Student: The patch of target surface we're after is awkward. It is mostly helical, and acidic and basic side chains crowd around small greasy spots and a few tyrosines. A binder has to cover the grease without leaving charges unpaired or facing their own kind. The target is the regulatory protein RecX from Bacteroidota, and the binder is a 64-residue minibinder.
Target sequence: MNTKRTGYLDEKIALVRAQRLCSRREKCISEVRKDLVRWNVDPGSMEEIVKTLVRQGYIDEERYAVTFARDRVHLNRWGLRKVEYALKSKGISASNIKKAIDEVRELVSLESICDLMEKKARSVKYSNPEELKVKLIRFGLSRGFTYDEVSAAVDIIIRR
Starting binder: MSYYDYYDEEREEIIESLRKMFRDFRELLRRGQIRAARALFRAFIEFAREYGIDVDFVLREFLQ

A model of the two together, with the target as the first chain:
Amino acid sequence: MNTKRTGYLDEKIALVRAQRLCSRREKCISEVRKDLVRWNVDPGSMEEIVKTLVRQGYIDEERYAVTFARDRVHLNRWGLRKVEYALKSKGISASNIKKAIDEVRELVSLESICDLMEKKARSVKYSNPEELKVKLIRFGLSRGFTYDEVSAAVDIIIRR
Amino acid sequence: MSYYDYYDEEREEIIESLRKMFRDFRELLRRGQIRAARALFRAFIEFAREYGIDVDFVLREFLQ
């Protein structure tokens, strides 16, 4: 719905549309609220629509958080800090963030970080080992790993 | 662990990472590795900003 309107989108139509989108991919409450705003739904109706979607199981923020964490760690090679920050910015509860992180913690290891750093090192230009080390640290931090994790992995890579 | 405890622990871990980065930055300067030191300080700034840490505030603490 890209056409501007002076009236609100019908609540029942908005609910059906939201149900359809949630069936196509996982959505959290904040994402659905953004959709409802974009569709020009009456602000007074939004809370009831969200409540209905949660009650019906279309929205489940524990399921959302776990799915998000798995996808970002497995497919995008994110560190746990980046996953936590992203879920927090989406309004996910601390309890559900903790559950999601616990589900993916074993996927992030010193060896998996070393593999990522080795791959990056092949494309990085540098004049000496210290320059390479810092460039890899910057890369690892941008992926959401801690300084301790990145430093440990980089020290191993440089010794090789 | 409670919401409050989880939040405090995460923030402390981030600040500890910043502290270690700053210490390593000063060591690079001491060793004359100026380009590496500058690059590490950029990483320090970027990391702090990504997590909403006031850089000027933590630097005052670290320089004591």
């Amino acid at each position: 719905m890209n056409t501007k309107r002076t009236g609100y989108l019908d609540e029942k139509i908005a609910l059906v549309r939201a149900q359809r989108l949630c069936s196509r991919r996982e959505k959290c409450i904040s994402e659905v609220r953004k959709d409802l705003v974009r569709w020009n739904v009456d602000p007074g109706s939004m809370e009831e629509i969200v409540k209905t979607l949660v009650r019906q199981g279309y929205i489940d923020e524990e399921r959302y958080a776990v799915t998000f964490a798995r996808d970002r760690v497995h497919l995008n090679r994110w560190g746990l800090r980046k996953v936590e920050y992203a879920l927090k910015s989406k309004g996910i509860s601390a309890s559900n963030i903790k559950k999601a992180i616990d589900e993916v913690r074993e996927l992030v290891s010193l060896e998996s970080i070393c593999d990522l750093m080795e791959k990056k090192a092949r494309s990085v230009k540098y004049s000496n080992p210290e320059e390479l080390k810092v460039k890899l640290i910057r890369f690892g931090l941008s992926r959401g790993f801690t300084y301790d994790e990145v430093s440990a992995a980089v020290d191993i890579i440089i010794r090789r | 662990m409670s919401y409050y405890d989880y939040y405090d622990e995460e923030r402390e871990e981030i600040i500890e990472s910043l502290r270690k980065m700053f210490r390593d930055f000063r060591e690079l300067l001491r060793r004359g590795q100026i380009r590496a030191a500058r690059a590490l300080f950029r990483a320090f700034i970027e990391f702090a900003r990504e997590y909403g840490i006031d850089v000027d505030f933590v630097l005052r603490e670290f320089l004591q």

Tutor: One caution first: the structures and effects we discuss come from a structural model, so they are plausible but have not been tested in a laboratory. Whether any of these designs really binds is unknown.

Student: Start with Ala39Leu, in the middle of the binder's helix 2. Ala39 rests against the target's Val134. Any binding benefit from Ala39Leu?

Tutor: Yes, a large predicted benefit, and Leu39 joins the running best. It still covers Val134 and now also reaches the target's Glu131 and Lys135. The likely reason is size: a longer greasy side chain buries more than a methyl group can.

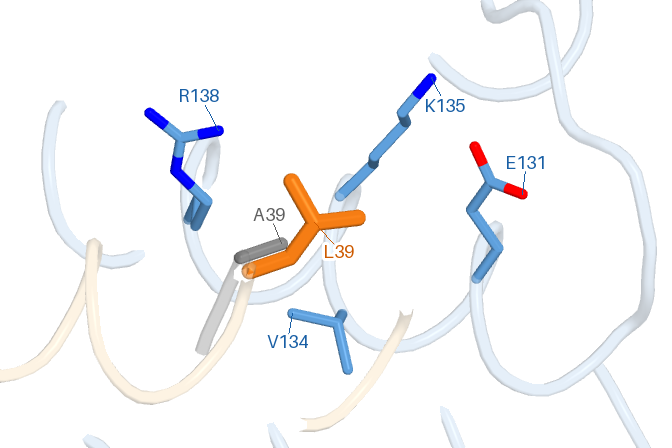
Ala39Leu, with the old side chain in gray, the new one in orange and the target's Glu131, Val134, Lys135 and Arg138 in blue. Only one of the repeated predictions is pictured each time, with dashes for its possible hydrogen bonds; the discussion ignores those that don't recur across predictions.

Student: Next, three mutations on helix 1: Glu10Met/Ile14Leu/Glu16Ala. Glu10 sits near the target's Glu84, acid facing acid. Ile14 lies on the target's Arg81, and Glu16 has no steady contact. Does the trio help or hurt?

Tutor: It helps, by a plain predicted margin, and all three are carried forward. Met10 now lies against the target's Glu84 and Tyr85, and Leu14 touches Arg81 and Tyr85. Removing the clash of like charges at position 10 probably contributes, though the three changes can't be separated.

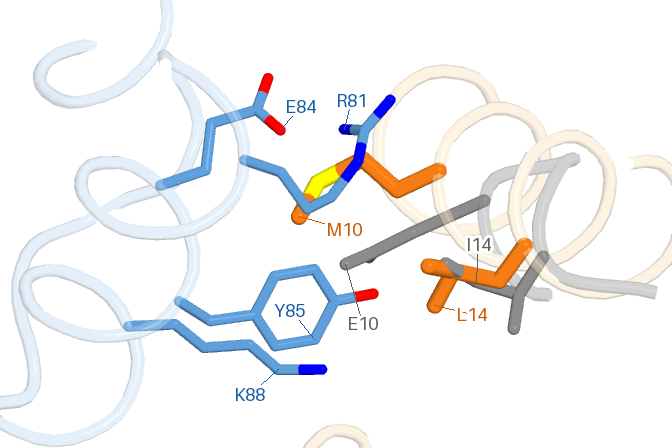
Glu10Met and Ile14Leu, with the target's Arg81, Glu84, Tyr85 and Lys88.

Student: Now Tyr3Met/Gln33His, both in loops. Tyr3 touches the target's Ala94 and Ser95, and Gln33 touches its Glu130. Would this pair be a step backward for this binder?

Tutor: No, more like standing still: predicted binding is about the same, so the running best keeps Tyr3 and Gln33. Met3 still meets Ala94, and His33 still meets Glu130. With those contacts largely preserved, a flat result is unsurprising.

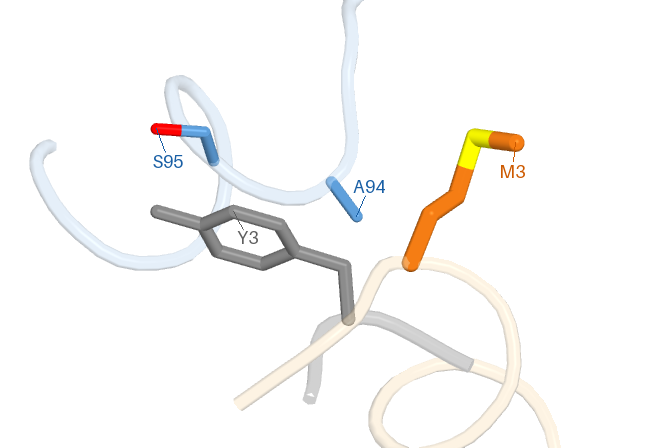
Tyr3Met, with the target's Ala94 and Ser95.

Student: What about Met10Ala/Tyr51Gln? Met10 covers the target's Glu84 and Tyr85. Tyr51, near the end of helix 2, covers Arg81 and Tyr85. Does this variant weaken binding?

Tutor: Yes, it is predicted to, so neither mutation is kept. Ala10 reaches nothing steadily, and Gln51 only grazes Arg81. Elsewhere, the binder's Glu13 loses its salt bridge with Arg81. Both mutations strip cover from around the target's Tyr85, which may be the trouble, but their shares are unknown.

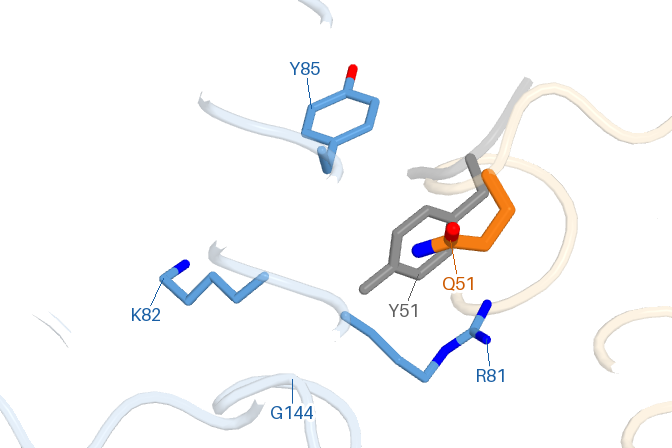
Tyr51Gln, with the target's Arg81, Lys82, Tyr85 and Gly144.

Student: Then Arg35Val/Leu40Tyr/Tyr51Arg, all on helix 2. Arg35 hydrogen-bonds to the target's Ser127 and pairs with its Glu131. Leu40 touches Val134, and Tyr51 covers Arg81 and Tyr85. Any binding benefit from the three?

Tutor: None. The set is a serious predicted liability, and the running best stands. The binder settles in a different pose, where Val35 touches nothing steadily, Tyr40 meets the target's Lys133 and Ile137, and Arg51 only skims Ser142. Arg51 would also bring positive charge to a spot beside the target's Arg81, a plausible part of the problem.

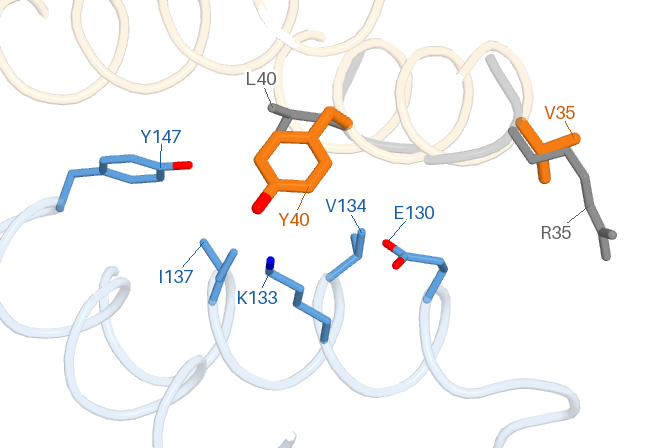
Leu40Tyr and Arg35Val, the old binder laid onto the new pose, with the target's Glu130, Lys133, Val134, Ile137 and Tyr147.

Student: Consider Glu13Thr/Arg31Tyr/Phe47Arg. On helix 1, Glu13 pairs with the target's Arg81 and Arg31 with its Glu130. On helix 2, Phe47 sits on Leu141. Does this combination help or hurt?

Tutor: It hurts, with a large predicted loss, and it is dropped. The pose shifts again. Thr13 has no steady contact, Tyr31 lies on the target's Glu131 and Val134, and Arg47 pairs with Asp148. Two salt bridges vanish and one appears, which may be a poor exchange, though the new pose blurs any comparison.

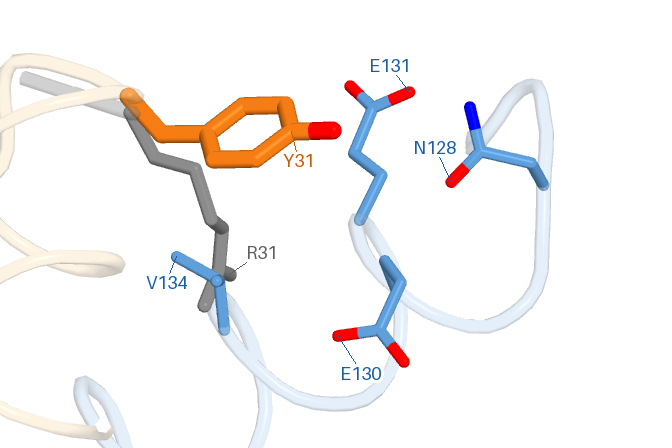
Arg31Tyr, the old binder laid onto the new pose, with the target's Asn128, Glu130, Glu131 and Val134.

Student: Now Tyr7Arg/Leu14Ile/Met21Arg, all on helix 1. Tyr7 covers the target's Lys88 and Ala94, and its side chain hydrogen-bonds to Ala94's backbone. Leu14 touches Arg81 and Tyr85, and Met21 touches Leu141 and Tyr147. Would this be a step backward for this binder?

Tutor: Yes, predicted binding worsens greatly, and the running best is unchanged. The model can't place this variant reliably, so its new contacts shouldn't be read. One likely factor is that two arginines replace side chains that covered greasy surface, one of them beside the target's Lys88.

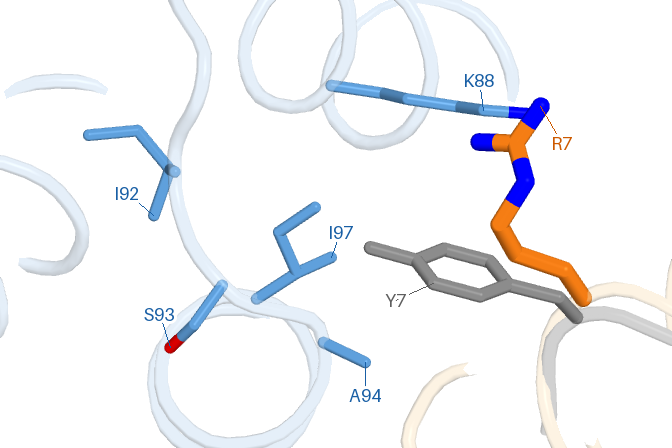
Tyr7Arg, the variant laid onto the earlier design's pose, with the target's Lys88, Ile92, Ser93, Ala94 and Ile97.

Student: Next is Tyr6Met/Met10Ser/Tyr51Gly. Tyr6, on helix 1, hydrogen-bonds to the target's Glu84 and covers Ala94, Ile97 and Lys98. Met10 touches Glu84 and Tyr85, and Tyr51 touches Arg81 and Tyr85. Does this set weaken binding?

Tutor: Yes, by a plain predicted margin, so none of it is kept. Met6 finds no steady partner, while Ser10 and Gly51 leave only traces of contact with Glu84 and Tyr85. The binder's Tyr7 also lets go of Lys88 and Ala94. Lost side-chain bulk is the likeliest common thread.

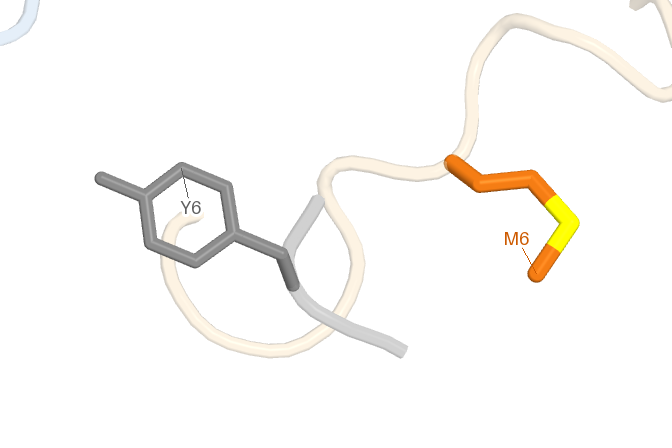
Tyr6Met, the old binder laid onto the new pose, with no target residue close enough to be drawn.

Student: How about Glu13Tyr/Glu46Tyr/Phe47Trp? Glu13 pairs with the target's Arg81, Glu46 on helix 2 pairs with Arg138, and Phe47 covers Leu141. Any binding benefit from these aromatics?

Tutor: None. Together they are a predicted liability, and the running best stays put. Tyr13 does touch Arg81 and hydrogen-bonds to the target's Thr146, and Trp47 covers Leu141 and Ser142. Tyr46, however, contacts nothing steadily. Losing two salt bridges may outweigh the added aromatic surface.

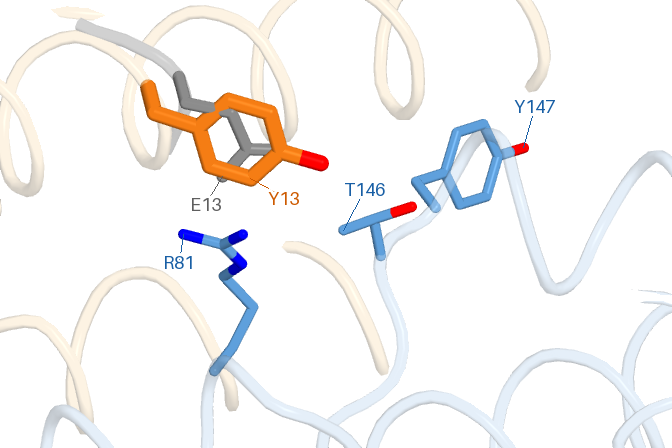
Glu13Tyr, with the target's Arg81, Thr146 and Tyr147.

Student: A single mutation now: Arg35His, on helix 2. Arg35 hydrogen-bonds to the target's Ser127 and pairs with Glu131. Does Arg35His help or hurt?

Tutor: Neither, according to the prediction, so Arg35 stays in the running best. His35 still rests against Glu131 but loses both the hydrogen bond and the salt bridge. Those polar contacts probably add little here, perhaps because they lie in water-exposed surroundings.

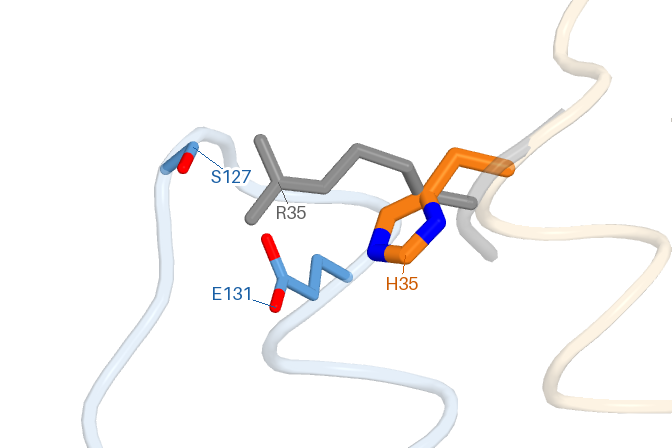
Arg35His, with the target's Ser127 and Glu131.

Student: Next, Tyr7Ser/Met10Phe/Ser17Glu on helix 1. Tyr7 covers the target's Lys88 and Ala94 and hydrogen-bonds to Ala94's backbone. Met10 covers Glu84 and Tyr85, and Ser17 just grazes Tyr147. Would this be a step backward for this binder?

Tutor: Yes, predicted binding drops sharply, and all three are discarded. Glu17 gains a salt bridge with Arg81 and contacts with Thr146 and Tyr147. Phe10 touches Arg81 and Glu84 but no longer Tyr85, and Ser7 touches nothing steadily. Serine is probably too small to replace Tyr7, and the new salt bridge doesn't rescue the set.

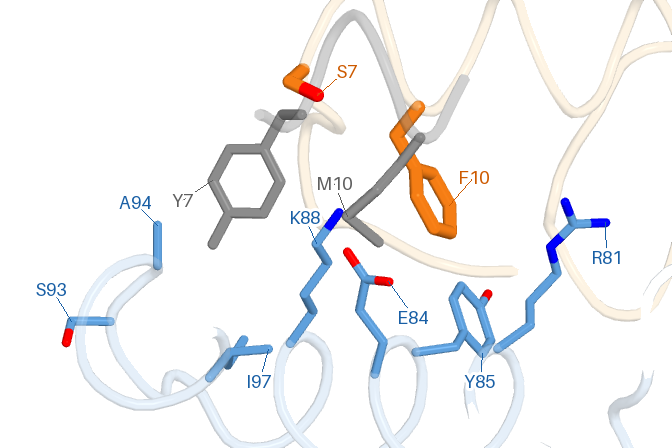
Tyr7Ser and Met10Phe, with the target's Arg81, Glu84, Tyr85, Lys88, Ser93, Ala94 and Ile97.

Student: Take Tyr4Pro/Glu13Ser/Leu63Arg. Tyr4, at the start of helix 1, and Leu63, in helix 3, have no steady target contact. Glu13 pairs with the target's Arg81. Does this variant weaken binding?

Tutor: No, it is predicted to strengthen it by a plain margin, and all three join the running best. Ser13 gives up the salt bridge but hydrogen-bonds to Arg81 through both its side chain and its backbone. Pro4 and Arg63 still touch nothing steadily. Nearby, Tyr7 reaches Ser93, and Met10's backbone bonds to Tyr85. Serine's small, polar side chain may suit a close approach to Arg81, but the gain belongs to the set.

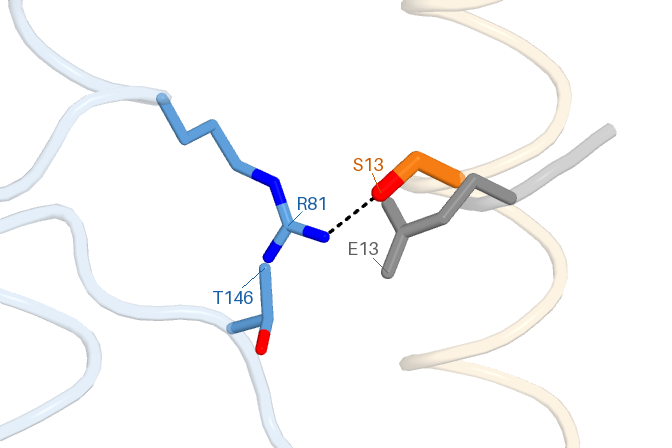
Glu13Ser, with the target's Arg81 and Thr146.

Student: From there, Ser13Pro/Lys20Arg/Tyr51Phe. Ser13 has those hydrogen bonds to Arg81. Lys20, also on helix 1, pairs with the target's Asp148 and touches Tyr147, and Tyr51 covers Arg81 and Tyr85. Any binding benefit from this set?

Tutor: None. It is a large predicted liability, and the running best keeps its residues. Arg20 retains the salt bridge, and Phe51 still covers Arg81 and Tyr85, but Pro13 contacts nothing steadily. Proline is the natural suspect, since it has no backbone N–H to offer and fits poorly inside a helix.

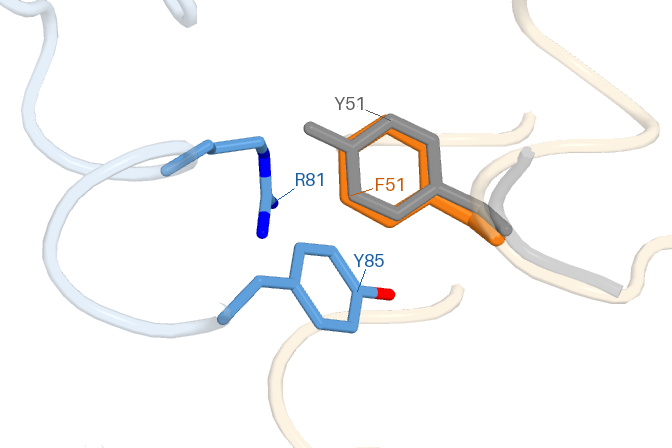
Tyr51Phe, the old binder laid onto the new pose, with the target's Arg81 and Tyr85.

Student: Then Tyr7Ser/Ala43Gln. Tyr7 now covers the target's Lys88, Ser93, Ala94 and Ile97, and its side chain bonds to Ile92's backbone. Ala43, on helix 2, touches Arg138. Does the pair help or hurt?

Tutor: It hurts, with a large predicted loss, so neither is kept. Gln43 actually gains, touching Val134 and Arg138 and hydrogen-bonding to Val134's backbone. Ser7 merely brushes Glu84, and the binder's Tyr6 loses its hydrogen bond to Glu84. The lost tyrosine surface looks like the more likely cause.

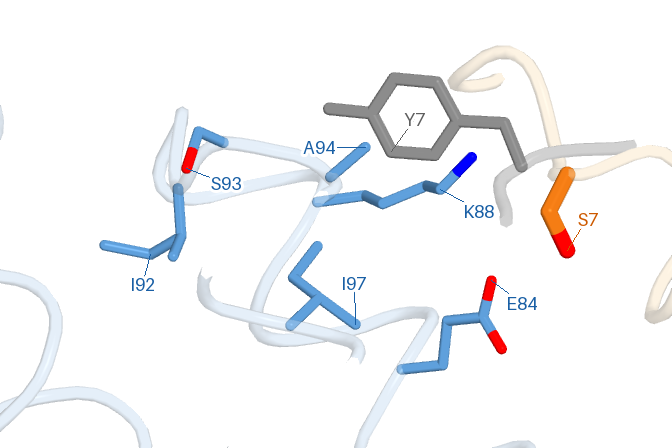
Tyr7Ser, with the target's Glu84, Lys88, Ile92, Ser93, Ala94 and Ile97.

Student: Met21Trp comes alone, on helix 1. Met21 touches the target's Leu141 and Tyr147. Would Met21Trp be a step backward for this binder?

Tutor: Yes, predicted binding worsens greatly, and Met21 stays. Trp21 touches the same two residues, and the binder's Glu50 even gains a salt bridge with Lys82. But Tyr7 loses Ser93, and Met10 loses its backbone bond to Tyr85. Perhaps tryptophan's bulk disturbs the fit along the helix.

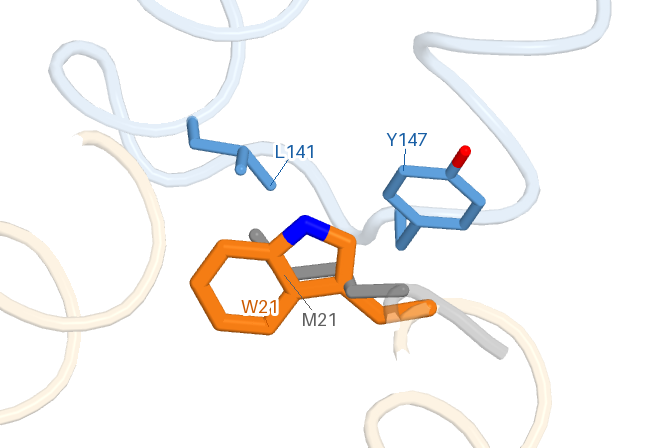
Met21Trp, with the target's Leu141 and Tyr147.

Student: Now Leu14Ile/Ala36Arg/Glu46Lys. Leu14 touches the target's Arg81, Ala36 on helix 2 touches Glu130, and Glu46 pairs with Arg138. Does this variant weaken binding?

Tutor: No, predicted binding looks unaffected, and the running best doesn't change. Ile14 touches Arg81 and Tyr85. Arg36 stays on Glu130 but comes near the target's Lys133, like charge to like. Lys46 still touches Arg138 without the salt bridge. Small gains and losses may cancel, so no single swap is proven harmless.

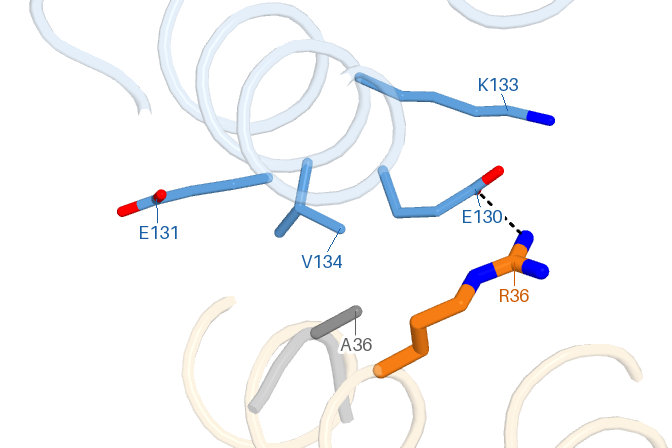
Ala36Arg, with the target's Glu130, Glu131, Lys133 and Val134.

Student: Next, Gln33Met/Phe47Leu. Gln33, in the loop between helices 1 and 2, touches the target's Glu130. Phe47 covers Arg81 and Leu141. Any binding benefit from this pair?

Tutor: Yes, a plain predicted benefit, and both are carried forward. Oddly, Met33 only grazes Glu130, and Leu47 only grazes Arg81 and Leu141. The contacts don't explain the gain.

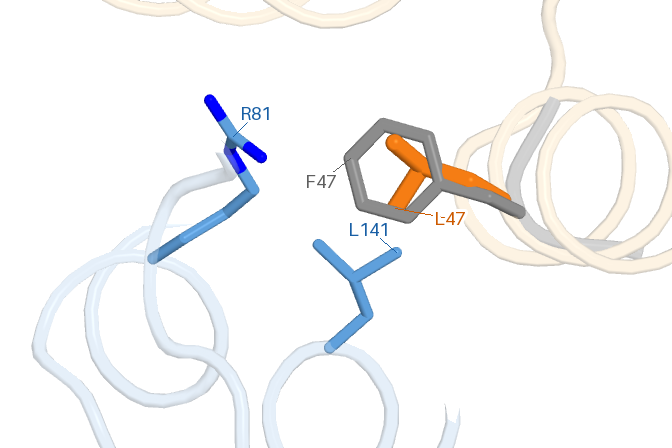
Phe47Leu, with the target's Arg81 and Leu141.

Student: And Met1His/Met10Arg/Ser17Ile? Met1 touches nothing steadily. Met10 covers the target's Glu84, Tyr85 and Lys88, and its backbone bonds to Tyr85. Ser17 hydrogen-bonds to Arg81. Does this set help or hurt?

Tutor: It hurts, with a large predicted loss, and the running best stands. Arg10 forms a salt bridge with Glu84 but loses its contacts with Tyr85 and Lys88. Ile17 barely meets Arg81 and Tyr147, and His1 still touches nothing. Greasy Ile17 can't replace serine's hydrogen bond, and Arg10 sits near the target's Lys88; either could matter.

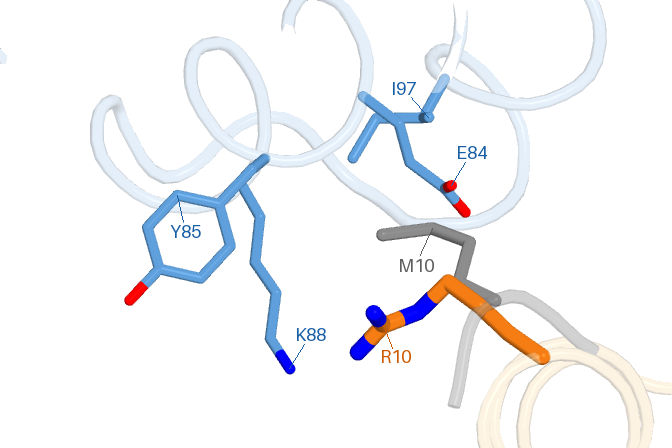
Met10Arg, with the target's Glu84, Tyr85, Lys88 and Ile97.

Student: So where does the running best finish?

Tutor: With the Gln33Met/Phe47Leu variant, the overall best, predicted to be far better than the starting binder.
Final binder: MSYPDYYDEMRESLIASLRKMFRDFRELLRRGMIRAARLLFRAFIELAREYGIDVDFVLREFRQ

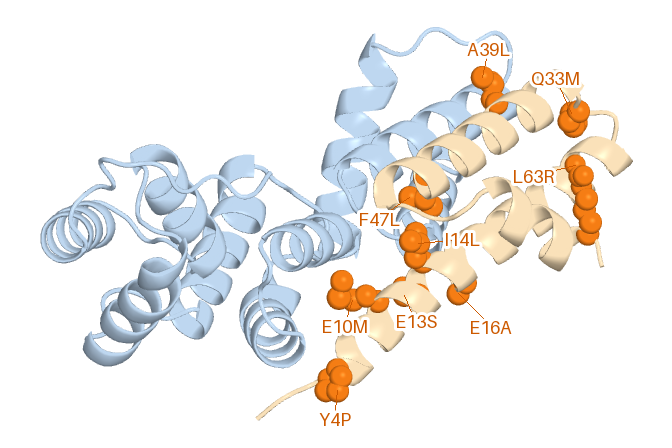
The whole final complex, target in pale blue and binder in pale orange, with the side chains that differ from the start as orange spheres.

Student: What does this target want from a binder?

Tutor: The predictions favor a helix 1 that lays tyrosine at position 7 over the target's Lys88, Ser93, Ala94 and Ile97. Every set that replaced it lost heavily, though it was never changed alone. Position 10 favors methionine, flexible and uncharged, beside Glu84 and Tyr85; sets with alanine, serine, phenylalanine or arginine there all lost.

Position 13 favors a small hydrogen-bonding serine near Arg81, and proline there looks risky. Position 21 favors methionine: tryptophan, tested alone, was a large loss.

On helix 2, leucine at 39 over Val134 is the clearest gain, because it was tested alone. Tyrosine at 51 looks worth keeping over Arg81 and Tyr85, since every set that changed it lost. Leucine at 47 arrived in a winning pair, for reasons the contacts don't show.

Position 35 is more forgiving, since histidine alone changed little. Avoid placing like charges together, shrinking the side chains that cover greasy surface, or assuming that a new salt bridge or a larger aromatic will pay for lost fit.